The target is a bacterial EndoU domain-containing protein.

Target sequence: MGRQRTQGSKSSTRSGDELVDLASSPRRRHIFDGEVRSNGSYGGGHRPGTGFPNKSEFPADCSDDRIMHEISDIATDPSLAWRAGNRPGDIFVSGTRDGIDTEVLIRNNQVCTGYPTNVVRNAP

Starting binder sequence: NIIKKIEKFLDELQKAFKELVKIYKEVKKKGDKKAKKELEELMGEYHLIYFSALKILKRLEKEAKKQ

Predicted starting complex, target first:
């Protein structure tokens, strides 16, 4: 269940009104709630409590808006290393915000997805 | 108005990126490893420009709604 808070409790210099989300609404829903595609494959679904097999989950104590801000901040940080992905034009960028290691996929000029990389993934 | 001009700028950036991807595919097919790496770095630089402009657009849209 996606309850949003307007402000992260750990921000010392920013208010919740300054949180940025560069993803489209469908990509945001993909990241948190996931989707089953017409071919049966499953993508996204990184909200805590989803329980999907093999998926990493964002921390339960971090609001959706804070998570999207961290993803957006990683996508615009010129100091972070990036690498090409498997499809032509795909870019992966990895960064750490508030102790969460996150990898962001940029595809087709969109934040395609983002997921934590420093957590134990759900069982198969 | 400025919001519409930035939207058009983002549209032109998207068109340019599609052409960059086409060039990248040709370079990759020919096996030119140096050019491939150079284009991958350029794609990374492109992405930073694109999302920085998008961030500006979203801020201006938010400010316009306050008026």
């Amino acid at each position: 269940m996606g309850r949003q808070r307007t402000q992260g409790s750990k921000s010392s210099t920013r208010s919740g009104d300054e949180l940025v989300d560069l993803a489209s609404s469908p990509r945001r829903r993909h990241i948190f709630d996931g989707e089953v595609r017409s071919n049966g494959s499953y993508g996204g679904g990184h909200r805590p409590g989803t329980g999907f097999p093999n998926k990493s989950e964002f921390p339960a104590d971090c609001s959706d808006d804070r998570i999207m801000h961290e993803i957006s901040d990683i996508a615009t940080d010129p100091s972070l290393a990036w690498r090409a992905g498997n499809r032509p034009g795909d870019i992966f960028v990895s960064g750490t915000r508030d102790g969460i290691d996150t990898e962001v996929l940029i595809r087709n000029n969109q934040v395609c997805t983002g997921y934590p990389t420093n957590v134990v993934r759900n069982a198969p | 108005n400025i919001i519409k001009k930035i939207e058009k700028f983002l549209d032109e950036l998207q068109k340019a990126f599609k052409e960059l991807v086409k060039i990248y595919k040709e370079v990759k097919k020919k096996g030119d490893k140096k050019a491939k790496k150079e284009l991958e770095e350029l794609m990374g630089e492109y992405h930073l420009i694109y999302f920085s402009a998008l961030k500006i657009l979203k801020r201006l849209e938010k400010e316009a709604k306050k008026q």

All structures and effects on binding here are a model's predictions, presumably reasonable but not measured.

## Round 1: F51L and S52R

F51L and S52R, on the binder's second helix, give a better predicted binder than the start. The smaller L51 keeps target I106 and N109, trading L22, Q110 and V111 for A75. R52 lies against target T76, which serine only grazed, and binder Q14 gains hydrogen bonds to target N108 and N109. Either substitution could be responsible, and both enter the reference, our best design so far.

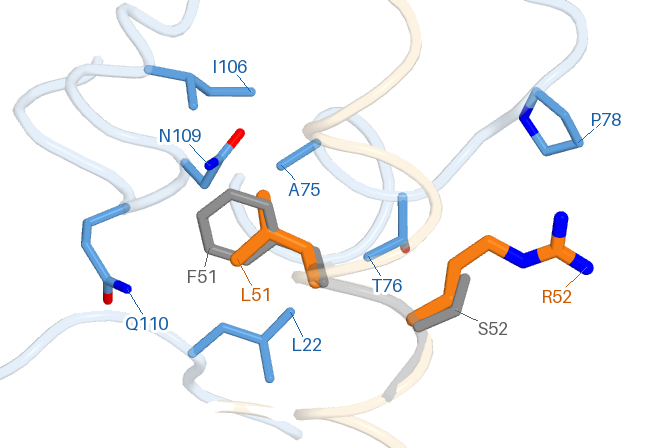
F51L and S52R near target A75, T76, I106 and N109, with old side chains gray, new ones orange and target residues blue. These views use one predicted model apiece and draw its polar contacts as dashes; the text goes by what most predictions agree on, which may be fewer bonds.

## Round 2: F17Y and G44M

Combining F17Y on the first helix with G44M on the second is expected to hurt. M44 reaches target W82, A84, G89 and I91, filling space glycine left open. But Y17 loses phenylalanine's packing against target G89, N108 and N109, and the binder's H47 backbone loses its hydrogen bond to N109. These losses may outweigh the added packing. Neither substitution is kept.

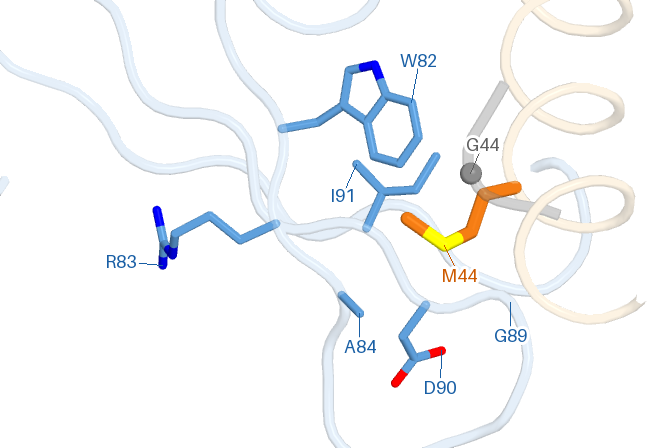
G44M beside target W82, A84, G89 and I91.

## Round 3: L51N and K55F

With L51N and K55F, the design is a poorer predicted binder. N51 hydrogen-bonds to the target's N109 backbone and touches L22, but leaves A75 and I106. F55 extends from target V20 to L22 and H69. Losing hydrophobic cover on I106 is a plausible cost, and the reference stands.

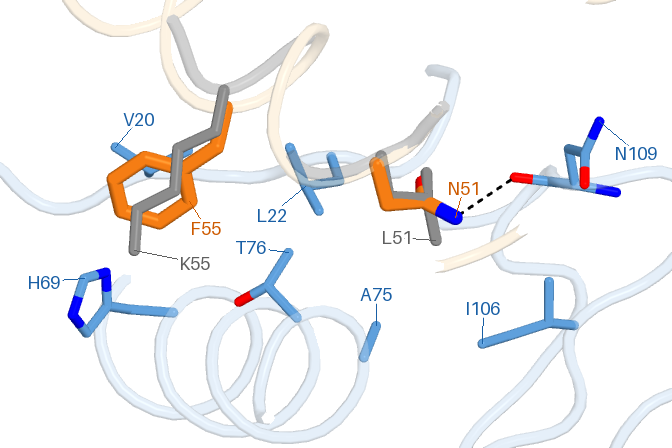
L51N and K55F among target V20, L22, H69, I106 and N109.

## Round 4: E45K and Y46F

E45K with Y46F makes no appreciable difference to predicted binding. Binder residue 45 only brushes target W82 with either charge. F46 sits closer against target N109 than tyrosine did, while binder L51 slips off target I106. The pair is not carried forward.

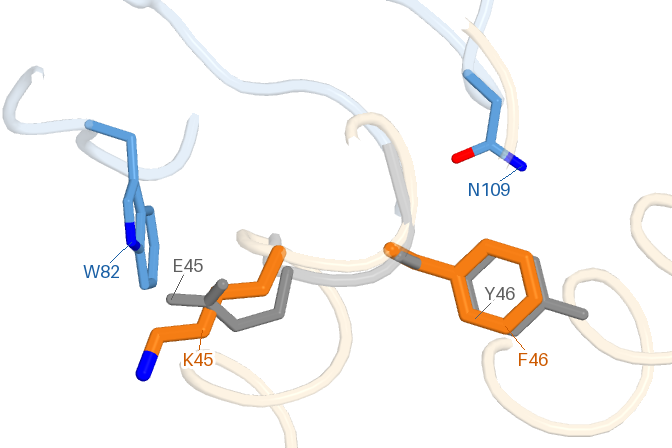
E45K and Y46F with target W82 and N109.

## Round 5: F17L and R52Y

F17L and R52Y make a much poorer predicted binder. L17 keeps target N108 and N109 but no longer reaches G89, and Y52 meets target T76 as arginine did. Target N109 loses its hydrogen bond from the binder's H47 backbone and its contact with binder L51. That loosening may matter, though the local changes look modest for such a drop. Both are discarded.

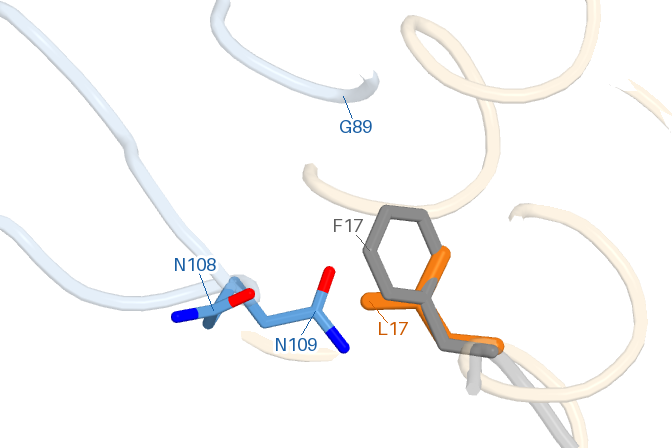
F17L beside target G89, N108 and N109.

## Round 6: L48T and Y50T

Substituting L48T and Y50T is expected to hurt badly. In the reference, L48 rests on target T76 and P78, while Y50 lies against N109 and hydrogen-bonds to Q110. Threonine is shorter and less favorable in a helix, so it may weaken both patches. The variant cannot be placed reliably on the target, so this remains conjecture, and the reference is unchanged.

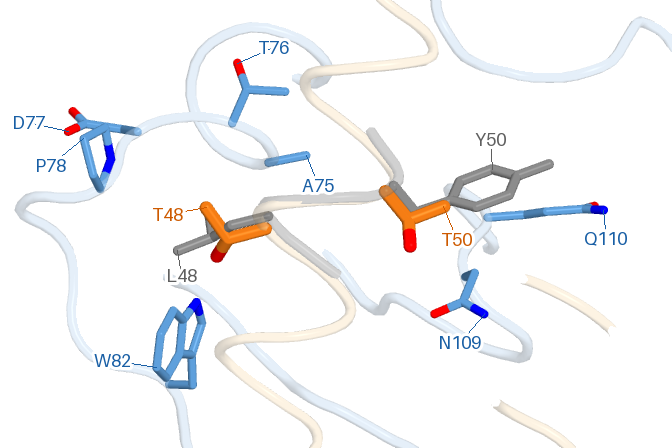
L48T and Y50T with target T76, P78, N109 and Q110.

## Round 7: K25Y and L54A

The variant carrying K25Y and L54A is a far poorer predicted binder. On the first helix, Y25 meets target P88 just as lysine did. On the second, A54 hardly reaches target L22, which leucine covered, and the binder's H47 backbone again lets go of target N109. The lost leucine pairing is the likelier cause, though it is not tested alone. Neither is retained.

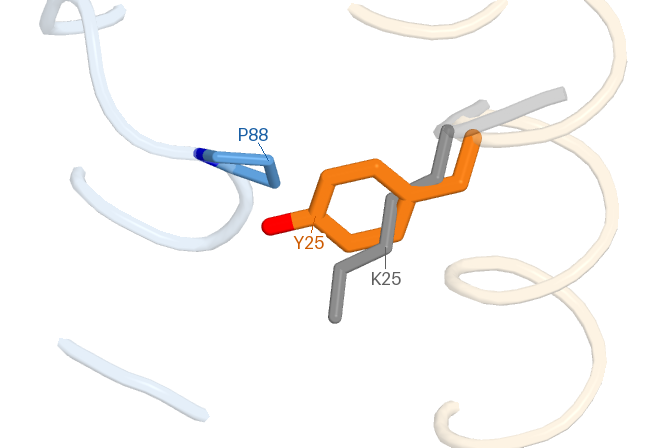
K25Y next to target P88.

## Round 8: G44V and K58R

Predicted binding stays about level with G44V and K58R. V44 makes hydrophobic contact with target W82 and I91, whereas R58 only skims target D21 and L22, giving up lysine's packing on L22. A gain and a loss may cancel, or both may be minor. The reference stays.

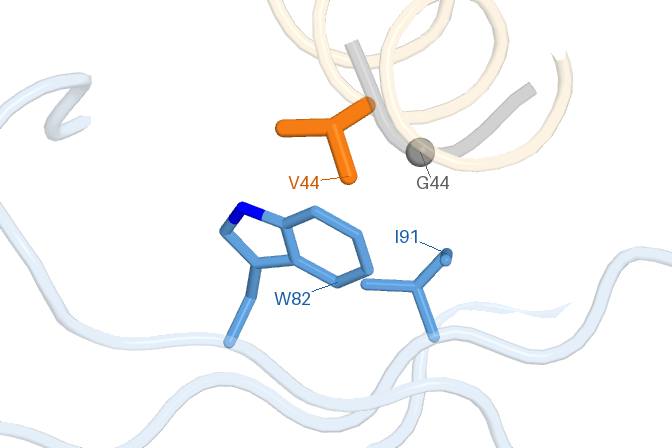
G44V against target W82 and I91.

## Round 9: F17Y and G44D

Together, F17Y and G44D are expected to hurt severely. Y17 keeps only target N109, and D44 presses a carboxylate against the nonpolar target W82 and I91. A new salt bridge from binder K55 to target D73 does not rescue the design, which is dropped. Only position 44 differs from round 2, so aspartate fares worse there than methionine, probably because burying its charge is costly.

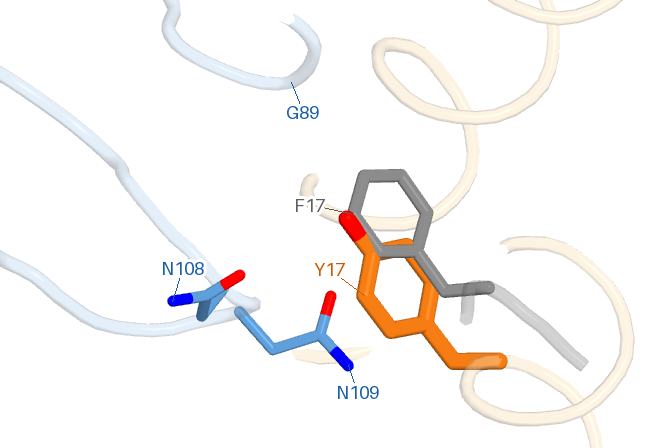
F17Y near target G89, N108 and N109.

## Round 10: F17E and R52T

F17E plus R52T yields a poorer predicted binder. E17 leaves target G89 and N108, and the short T52 scarcely reaches target T76. Binder L51 also comes away from target A75 and N109. A salt bridge from binder E45 to target R3 apparently cannot replace this packing, and the pair is set aside.

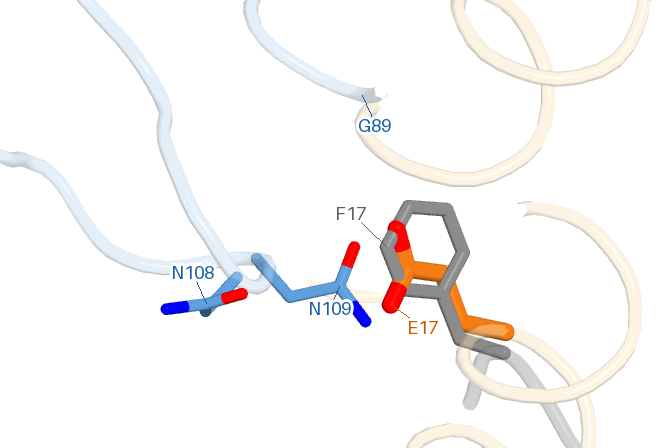
F17E with target G89, N108 and N109.

## Round 11: G44M and Y46N

Introducing G44M and Y46N is expected to help. M44 lays its flexible, nonpolar chain across target W82, I91 and V93, which glycine could not cover. N46 hydrogen-bonds to target N109, where tyrosine made only glancing contact, and binder H47 adds a bond to the same residue. M44 was also in round 2's poorer design, so its partner substitution matters. Both join the reference.

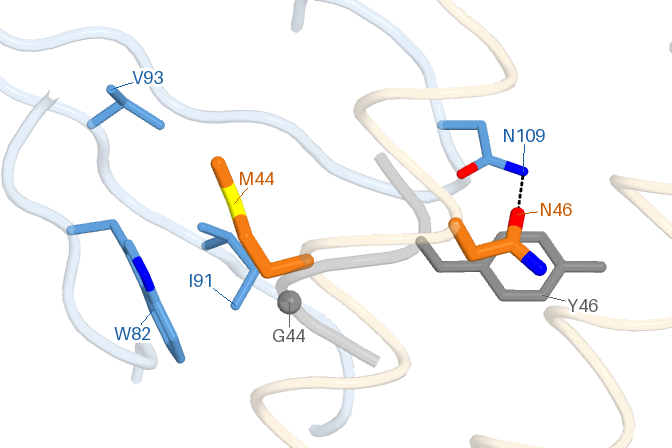
G44M and Y46N with target W82, I91, V93 and N109.

## Round 12: H47S and K55R

H47S and K55R produce a better predicted binder. S47 gives up histidine's contacts with target G89, I91 and I106 but stays hydrogen-bonded to N109, and its small size may let binder L51 return to that residue. Where lysine touched target V20, R55 lies along L22, forms a salt bridge with D73 and hydrogen-bonds to T76. Their contributions cannot be separated, and this becomes the reference.

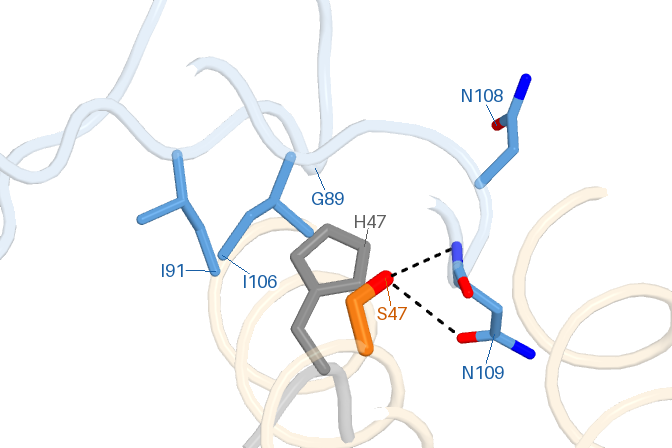
H47S among target G89, I91, I106 and N109.

## Round 13: L48E and R52F

The pairing of L48E with R52F is expected to hurt. E48 forms a salt bridge with target R5 and keeps W82, but loses leucine's contact with I91. F52 holds target T76 but not P78, and binder M44 withdraws from target G89 and D90. The charge pair seems a poor trade for this packing, so neither is adopted.

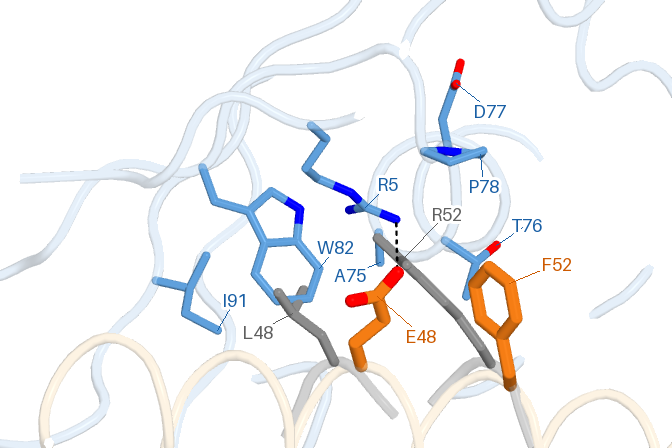
L48E and R52F with target R5, T76, P78, W82 and I91.

## Round 14: E45V and R55Q

A poorer predicted binder results from E45V and R55Q. Binder residue 45 has no lasting target contact before or after. Q55 preserves the packing on target L22 and the hydrogen bond to T76 but, being neutral, loses the salt bridge to D73. That is the likeliest explanation, although valine could also weaken the helix. The reference holds.

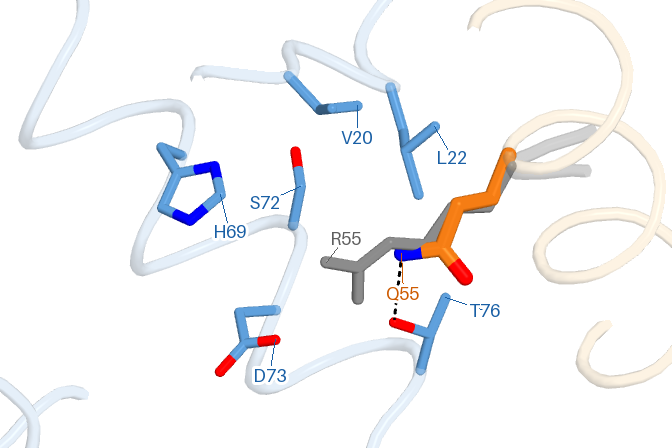
R55Q near target L22, D73 and T76.

## Round 15: F17R and N46S

Changing F17R and N46S together is expected to hurt. R17 exchanges aromatic packing on target N108 and N109 for a hydrogen bond to N108. S46 seems too short to keep asparagine's bond to target N109, and the binder's S47 backbone loses its own. With the hold on N109 apparently eroded from both helices, the pair is not kept.

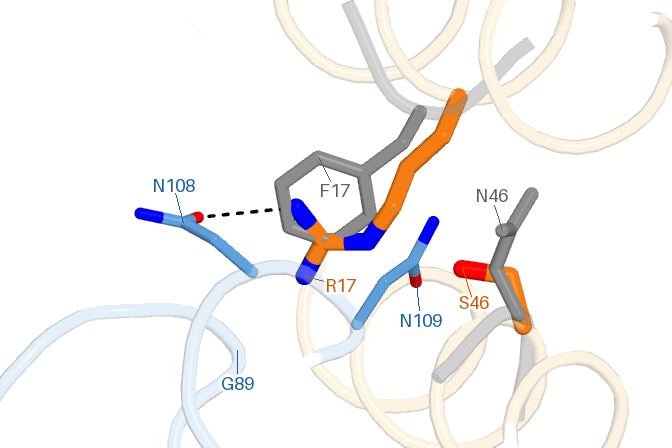
F17R and N46S beside target N108 and N109.

## Round 16: F17Y and L48Y

F17Y with L48Y leaves predicted binding essentially unchanged. This time Y17 keeps its packing on target N108 and N109 and adds a hydrogen bond to N108. Y48 retains target W82 and trades I91 for T76, bonding to its backbone. Binder M44 and L51 shed some contacts, perhaps offsetting these gains, and the reference remains.

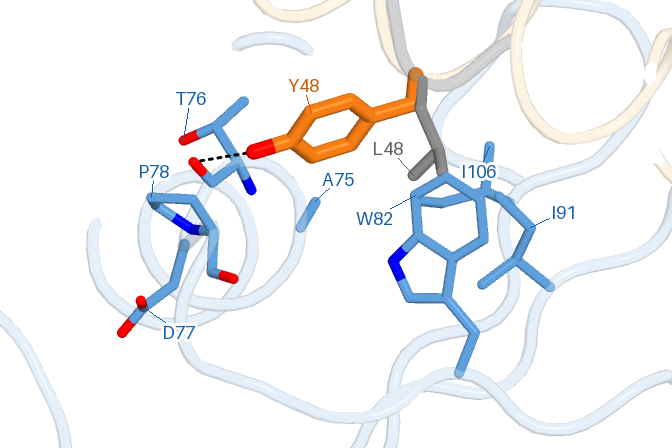
L48Y among target T76, W82 and I91.

## What the target wants

The best design comes from round 12 and carries G44M, Y46N, H47S, F51L, S52R and K55R. It is a far better predicted binder than the start, with a confidently modelled interface.

Final sequence: NIIKKIEKFLDELQKAFKELVKIYKEVKKKGDKKAKKELEELMMENSLIYLRALRILKRLEKEAKKQ

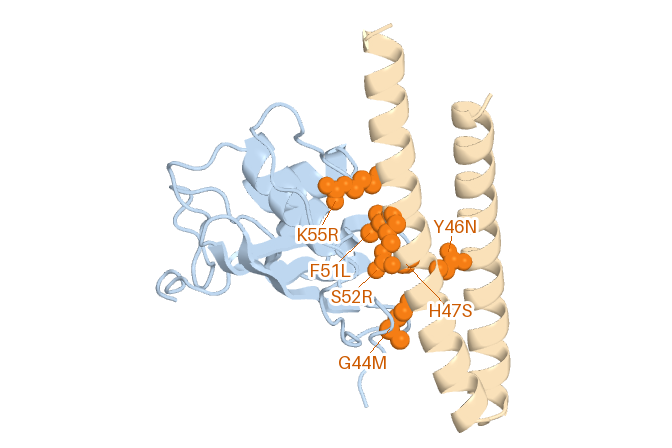
The final complex, target pale blue and binder pale orange, with side chains that differ from the start as orange spheres.

Since substitutions came in pairs, most single-position preferences are inferences. The predictions favor surrounding target N109 with hydrogen bonds from binder Q14, N46 and S47, backed by packing from F17, Y50 and L51. Every variant that loses the backbone bond from binder position 47 to N109 is a poorer predicted binder. Position 17 seems to want an aromatic ring, with phenylalanine the safer choice and tyrosine tolerated in only one setting.

The target's W82 and I91 patch favors substantial, uncharged side chains: methionine at binder position 44 and leucine, or possibly tyrosine, at 48. Leucines at 51 and 54 cover target I106 and L22, respectively. Arginine suits 52, along target T76 and P78, and 55, where it pairs with target D73.

The predictions argue against acidic residues at binder positions 17, 44 and 48, against shortening the side chains at 48, 50 and 54, and against giving up nonpolar packing for an isolated hydrogen bond or salt bridge.